# Reading a nanobody interface on ribosome-binding factor A

The target is ribosome-binding factor A from Gammaproteobacteria: MPRDYPRTRRVGEQIQRELAMLVREQIKDPRLGMTTVSAVQVSRDFSHAKVYVTVLGEPEVQRQSLQVLRRAAGFLRHELGRRMLIRTVPELHFVYDESIERGSRLSDLIEQAVTEDKARHRD

The starting nanobody (VHH) is: EVQLVESGGGLVQPGGSLRLSCAASGRGFSGYNLAWYRQAPGKGRELVAGIWSSGKPAYADSVKGRFTISRDNAKNTLYLQMNSLRPEDTAVYYCAAQWDPSVGHDPGGGGVKTYWGQGTLVTVSS

Computed backbone of the complex, before any changes:
Amino acid sequence: MPRDYPRTRRVGEQIQRELAMLVREQIKDPRLGMTTVSAVQVSRDFSHAKVYVTVLGEPEVQRQSLQVLRRAAGFLRHELGRRMLIRTVPELHFVYDESIERGSRLSDLIEQAVTEDKARHRD
Amino acid sequence: EVQLVESGGGLVQPGGSLRLSCAASGRGFSGYNLAWYRQAPGKGRELVAGIWSSGKPAYADSVKGRFTISRDNAKNTLYLQMNSLRPEDTAVYYCAAQWDPSVGHDPGGGGVKTYWGQGTLVTVSS
């Protein structure tokens, strides 16, 4: 159990770093706005990754940027495979991050998980 | 809230240079990702250059090598140095700011909102 959770988190963090570089340097579509990869959540079997992004710009730039990223998902997945030593490169699903509240919710979820983990270890 | 005011636009000949400034009022630029957008008549806004809260810059291919973006957090000012200007650079230039979610909670409460200036006109013409 702990091994699976730390590894999905580590892989997610690595994917976040690699995607941040790839999106900034390899996507040449002029409709792509200034995009930040704010979080990556990898499924337990490593087959899928949800990629949260924000885009500096007006709503139309944000929508166009998300479309550009979704069309580039296959390309980005292939580039991840070249840069990372993982057996299965997850399929990428881009979603717009609407969160200051999401950032707060992630902090709350982490705190809840730590509390549950402490309760288990007391036993 | 961040309020943004651009300045430095004007009329310049092809091959000339111009420096745009964007000053923040109310709150400073620390923790914000910043960018210059431009909008030519009859076209949508396009990204010209951005600079992350870390200070790393990025440029549209059309301006790379000619334009330089920089930020001075102490003066709460964003700059765009534009060299080797061409007629196709004619546009209204807008300053934009968005809180960087990786830095922490936005003390201004704007979340992922993008703040815009009113724009400054750059005309490149003989």

The site spans target strands T35–S38 and T54–V55, the adjoining loop residues M34 and L56–E58, and a helix carrying R24 and E25. The binder's CDR2 faces R24, E25 and M34, while CDR1, CDR3 and framework residues gather around L56. Numbering is sequential along each chain and follows no antibody scheme.

All structures and binding effects here are computed, not measured, and may be mistaken. Each variant is made from the incumbent, the best design so far, and compared with it.

## CDR1 and CDR3 around target L56 and T54

The first variant, L34M/A35Q, ranks far lower than the start. Binder A35 originally rests against target L56, while binder L34 only grazes target M34 and L56. The variant cannot be placed reliably, so its contacts are unknown. Glutamine may be too long and polar for a spot beside leucine, though either swap could be responsible.

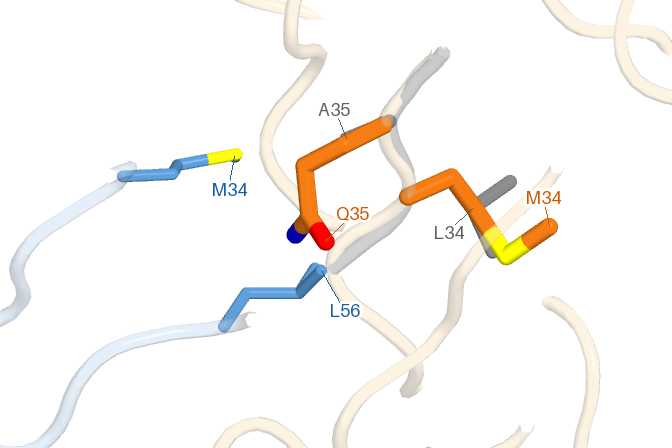
A35Q/L34M on the earlier pose near target M34 and L56, with old side chains gray, new ones orange and target residues blue. The close-ups each come from a single predicted structure, whose polar contacts are dashed; the description keeps to bonds found in a majority of the models.

With A35W/V112I, predicted binding is sharply reduced. In the incumbent, binder A35 meets target L56 and binder V112 meets target T54, but the variant has no dependable pose. Tryptophan is a much bigger change than isoleucine's extra carbon, so crowding at position 35 is my guess.

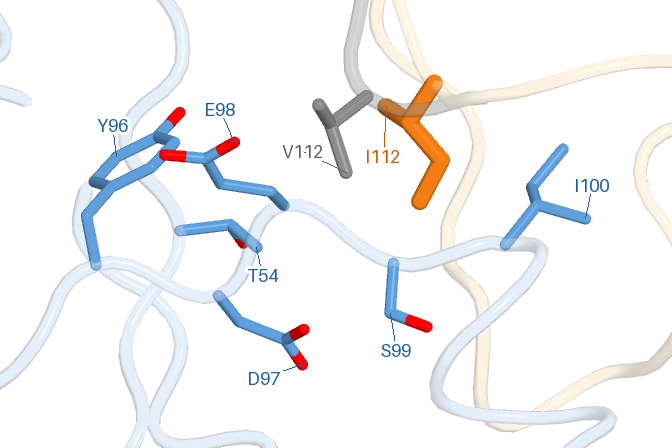
V112I overlaid on the earlier pose, near target T54 and Y96–I100.

G111L/V112F comes out far ahead in the prediction and becomes the incumbent. Binder L111 only brushes target I100, as the glycine did, and F112 keeps valine's contact with target T54. A broad ring may cover that part of the strand more fully, but the partners are unchanged and the two swaps are not tested apart.

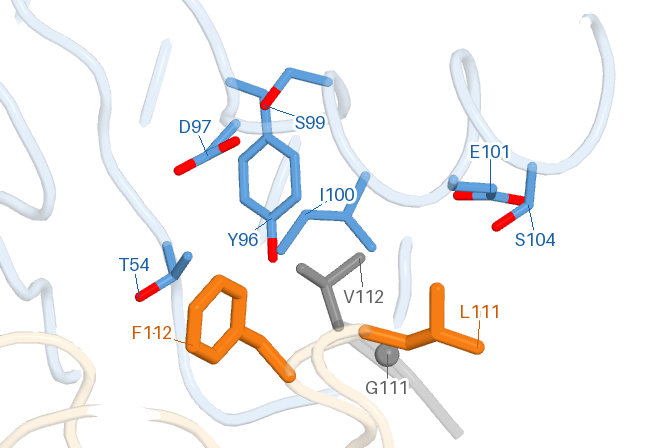
V112F/G111L with target T54, Y96, D97 and I100.

## CDR2 and CDR3, from target M34 to G57

I51L/W52E is expected to be a much weaker binder. The incumbent's W52 lies against target R24, M34 and T35, whereas its I51 hardly reaches M34. No trustworthy complex emerges after the swaps. An indole suits methionine and the long stem of arginine, and glutamate probably cannot replace that surface, even with a charge opposite to R24.

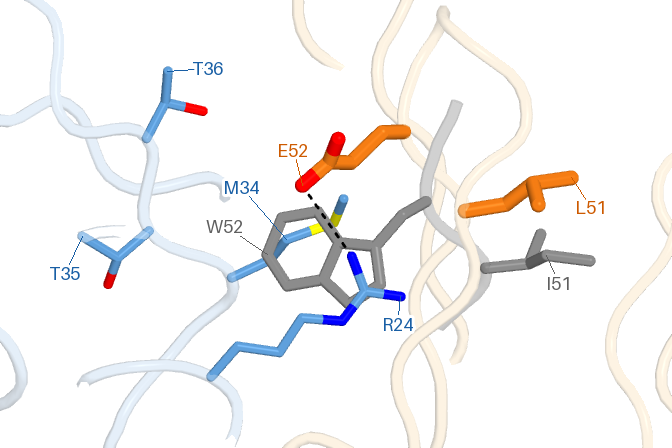
W52E/I51L beside target R24, M34, T35 and T36.

W52T/F112Y is predicted to be very damaging. It shrinks the side chain covering target R24, M34 and T35 and adds a hydroxyl to the ring on target T54. There is no reliable pose to inspect. Losing tryptophan would fit the previous result, but the tyrosine may contribute too.

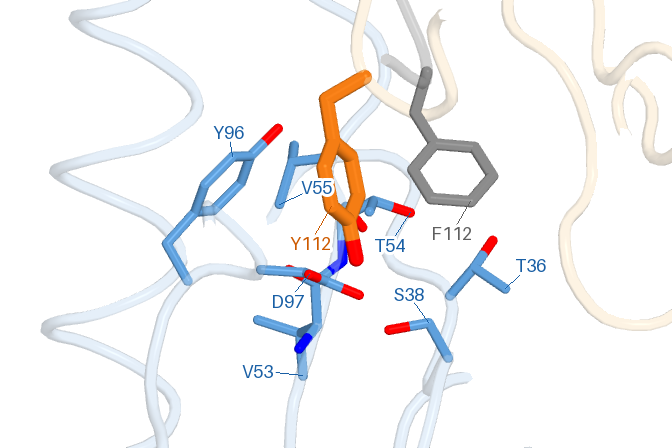
F112Y superimposed on the earlier pose, among target T36, S38, T54 and Y96.

For G50R/G110D, the ranking is far lower. Both binder glycines make only glancing contacts, G50 with target M34 and G110 with target I100, and the variant's placement is uncertain. Those contacts explain little, although glycine can matter by leaving room or by allowing an unusual backbone turn.

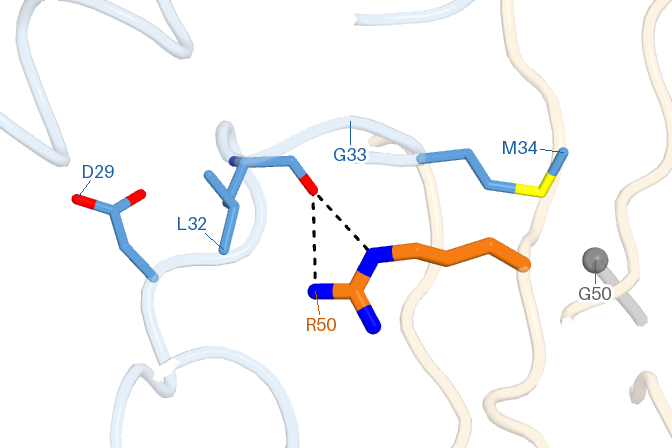
G50R near target D29, L32, G33 and M34.

G50F/T114Y falls far behind in the prediction. Before the swaps, binder G50 sits at the edge of target M34 and T114 hydrogen-bonds to the backbone of target G57. Afterward, no convincing pose is found. Either new ring could be too bulky for its spot.

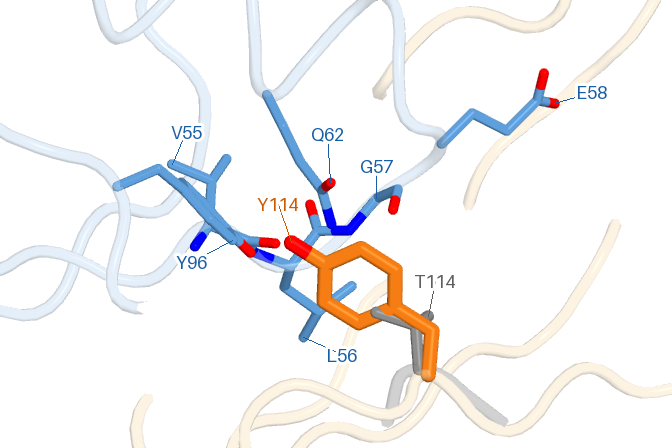
T114Y on the earlier pose, beside target V55–E58, Q62 and Y96.

## The rim: target R24 and the binder's outer loops

With S54D/L111G, predicted binding is improved, and this variant takes over as incumbent. Binder S54 has no steady partner, but D54 forms a salt bridge with target R24, a plausible source of the gain. The restored G111 skims target I100, as leucine did, and also S104. Since the design advances without L111, F112 looks the likelier contributor to the earlier gain, though neither inference is tested alone.

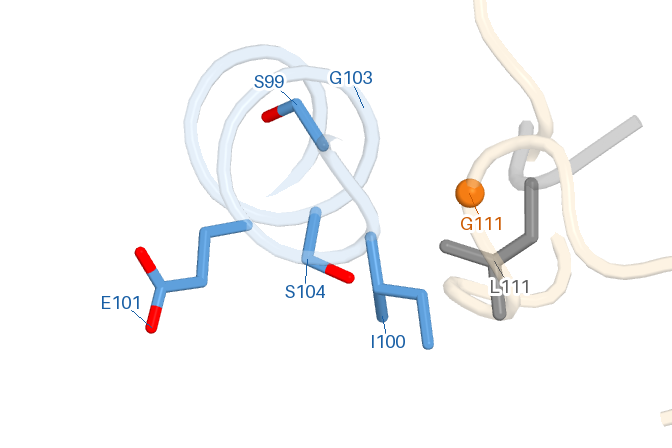
L111G next to target S99, I100, E101 and S104.

G31N/H105P ranks higher, and both swaps are carried forward. Neither position has a steady target contact before or after. Elsewhere, binder W52 gains hydrogen bonds to target T36 and the T35 backbone, while binder Q98 gains one to target T54 and loses one to the L56 backbone. Removing a glycine and adding a proline can each restrict a loop, so the effect may be indirect, through loop shape.

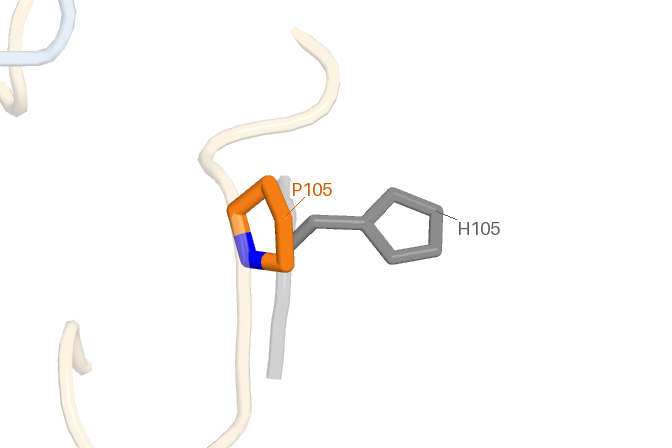
H105P with the old binder laid onto the new pose and no target residue close enough to draw.

K56T/T114V leaves predicted binding essentially unchanged, so the incumbent stays. Binder K56 forms a salt bridge with target E25 but also lies against the like-charged R24. Threonine trades both for a hydrogen bond to R24. Binder V114 keeps contact with target L56 but, lacking a hydroxyl, no longer engages G57 or its backbone. Meanwhile, binder Y37 settles against L56, and Q98 loses its bond to target T54. These gains and losses may cancel.

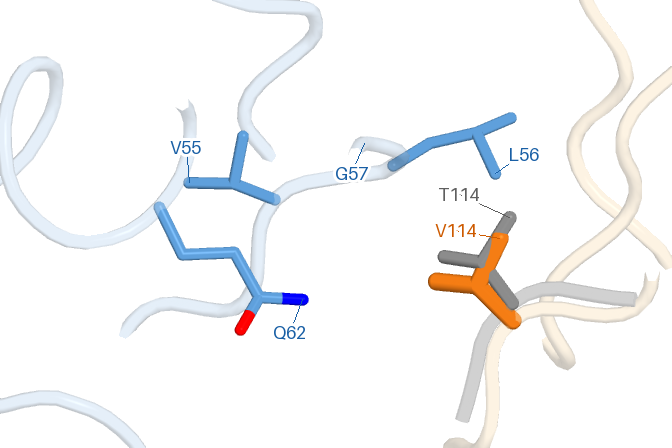
T114V with target V55, L56, G57 and Q62.

## The central strands and their flanking loops

Predicted binding is greatly reduced by W52Y/T114R. The incumbent's W52 combines contact with target R24 and M34 with hydrogen bonds to T35 and T36, while its T114 fits against target L56 and G57. The variant yields no reliable complex. Tyrosine may not reproduce the indole's reach, or arginine may be too long for the site beside the loop.

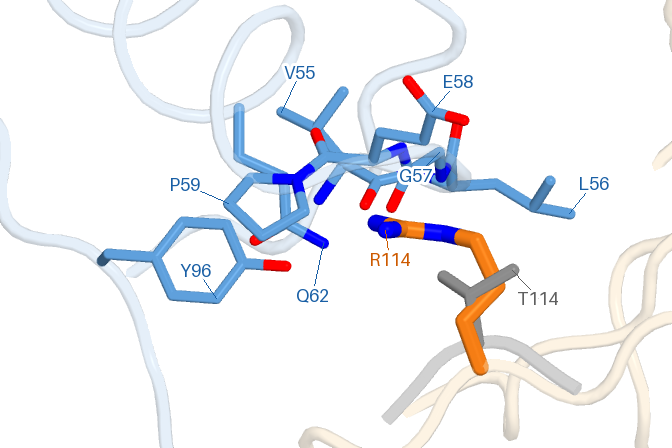
T114R overlaid on the earlier pose, near target V55–P59, Q62 and Y96.

A96M/G111E ranks far below the incumbent. Binder A96 only just reaches target L56, and G111 by now makes a backbone hydrogen bond to target S99. The new contacts cannot be assigned with confidence. Methionine might crowd L56, or glutamate might be repelled by the acidic target residues around S99. An earlier incumbent carried L111, so glycine is not strictly required there.

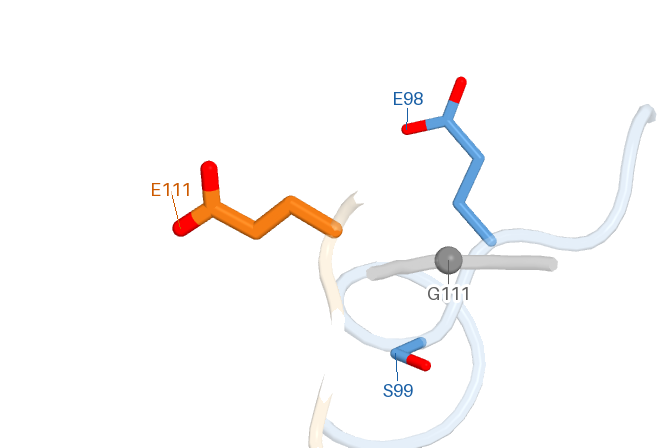
G111E on the earlier pose, beside target E98 and S99.

The Q98R/S102A variant is expected to bind much more weakly. Binder R98 retains the bond to the target V55 backbone and the contact with L56, but it rests against T54 without glutamine's hydrogen bond. Binder position 102 exchanges faint contacts with target Q16, V37 and S38 for one with T36. The pose shifts, costing binder W52 its bonds to T35 and T36 and binder P101 its contact with T54. Accommodating the longer arginine may be what pulls the interface out of register.

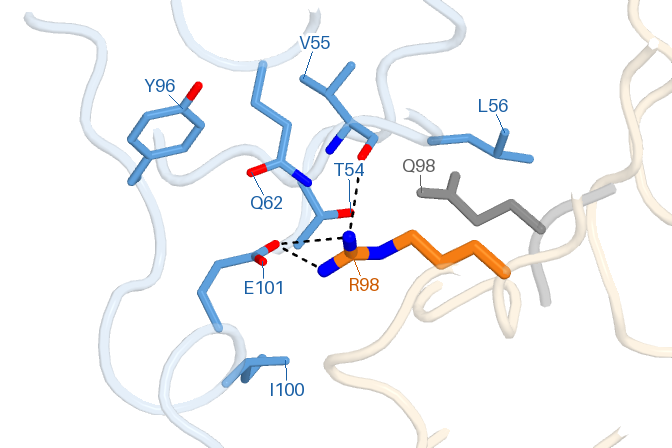
Q98R among target T54, V55, L56 and Y96.

L34Y/G50M comes out far behind in the prediction. Both original binder residues lightly touch target M34, with L34 also near target L56, and the variant has no well-defined pose. Every variant that enlarges G50 fares badly, which suggests limited room there, although each carries a second swap.

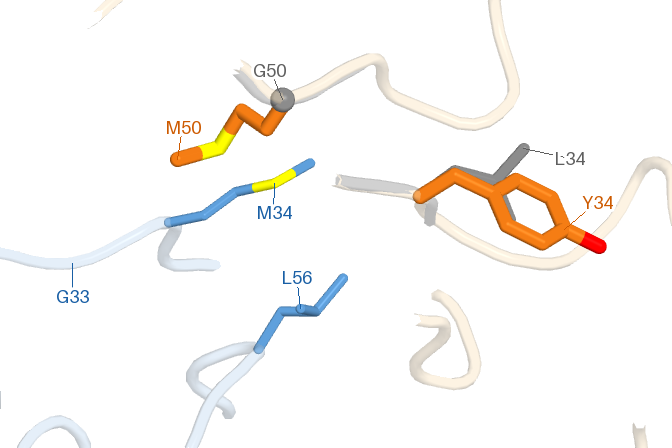
G50M/L34Y superimposed on the earlier pose, near target G33, M34 and L56.

A35Y/S102V is predicted to be highly damaging. It replaces the alanine against target L56 and a serine at the fringe of target Q16, V37 and S38, and no credible pose results. Glutamine, tryptophan and tyrosine at binder position 35 all accompany large drops, so excess size is the simplest shared explanation.

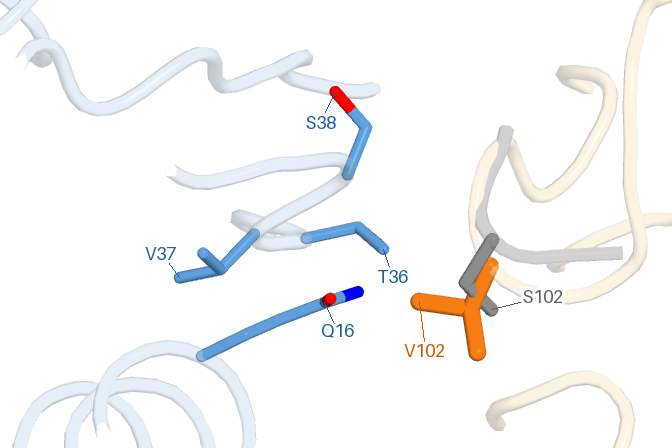
S102V on the earlier pose, near target Q16, T36, V37 and S38.

## The whole interface

The best design carries G31N/S54D/H105P/V112F, ranks far higher than the start and has a confidently predicted interface: EVQLVESGGGLVQPGGSLRLSCAASGRGFSNYNLAWYRQAPGKGRELVAGIWSDGKPAYADSVKGRFTISRDNAKNTLYLQMNSLRPEDTAVYYCAAQWDPSVGPDPGGGGFKTYWGQGTLVTVSS

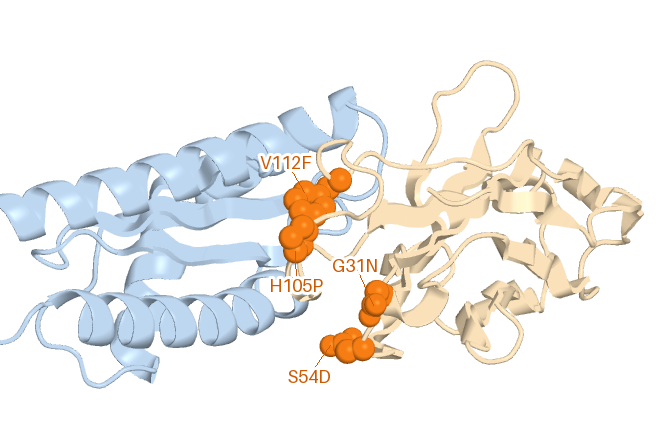
The final complex, with the target pale blue, the binder pale orange and side chains that differ from the start as orange spheres.

The predictions favor a binder with two aromatic contacts. W52 covers target R24 and M34 and hydrogen-bonds to T36 and the T35 backbone, while F112 lies against target T54, D97 and R102. They also favor polar partners along the target's T54–G57 stretch: binder Q98 for T54 and the V55 backbone, and Y37 for the L56 backbone. Binder T114 bonds to the G57 backbone, though similarly sized valine is tolerated together with K56T.

At the edges, the favored design pairs opposite charges, with binder D54 at target R24, R45 at target E58 and the replaceable K56 at target E25. Binder N31 and P105 are favored as a pair, perhaps for loop shape.

The swaps to avoid appear to be larger side chains at binder A35 and G50, replacements for W52, arginine at 98 and bulky residues at 114. Because every variant changes two positions, each of these rules remains an inference from the predictions.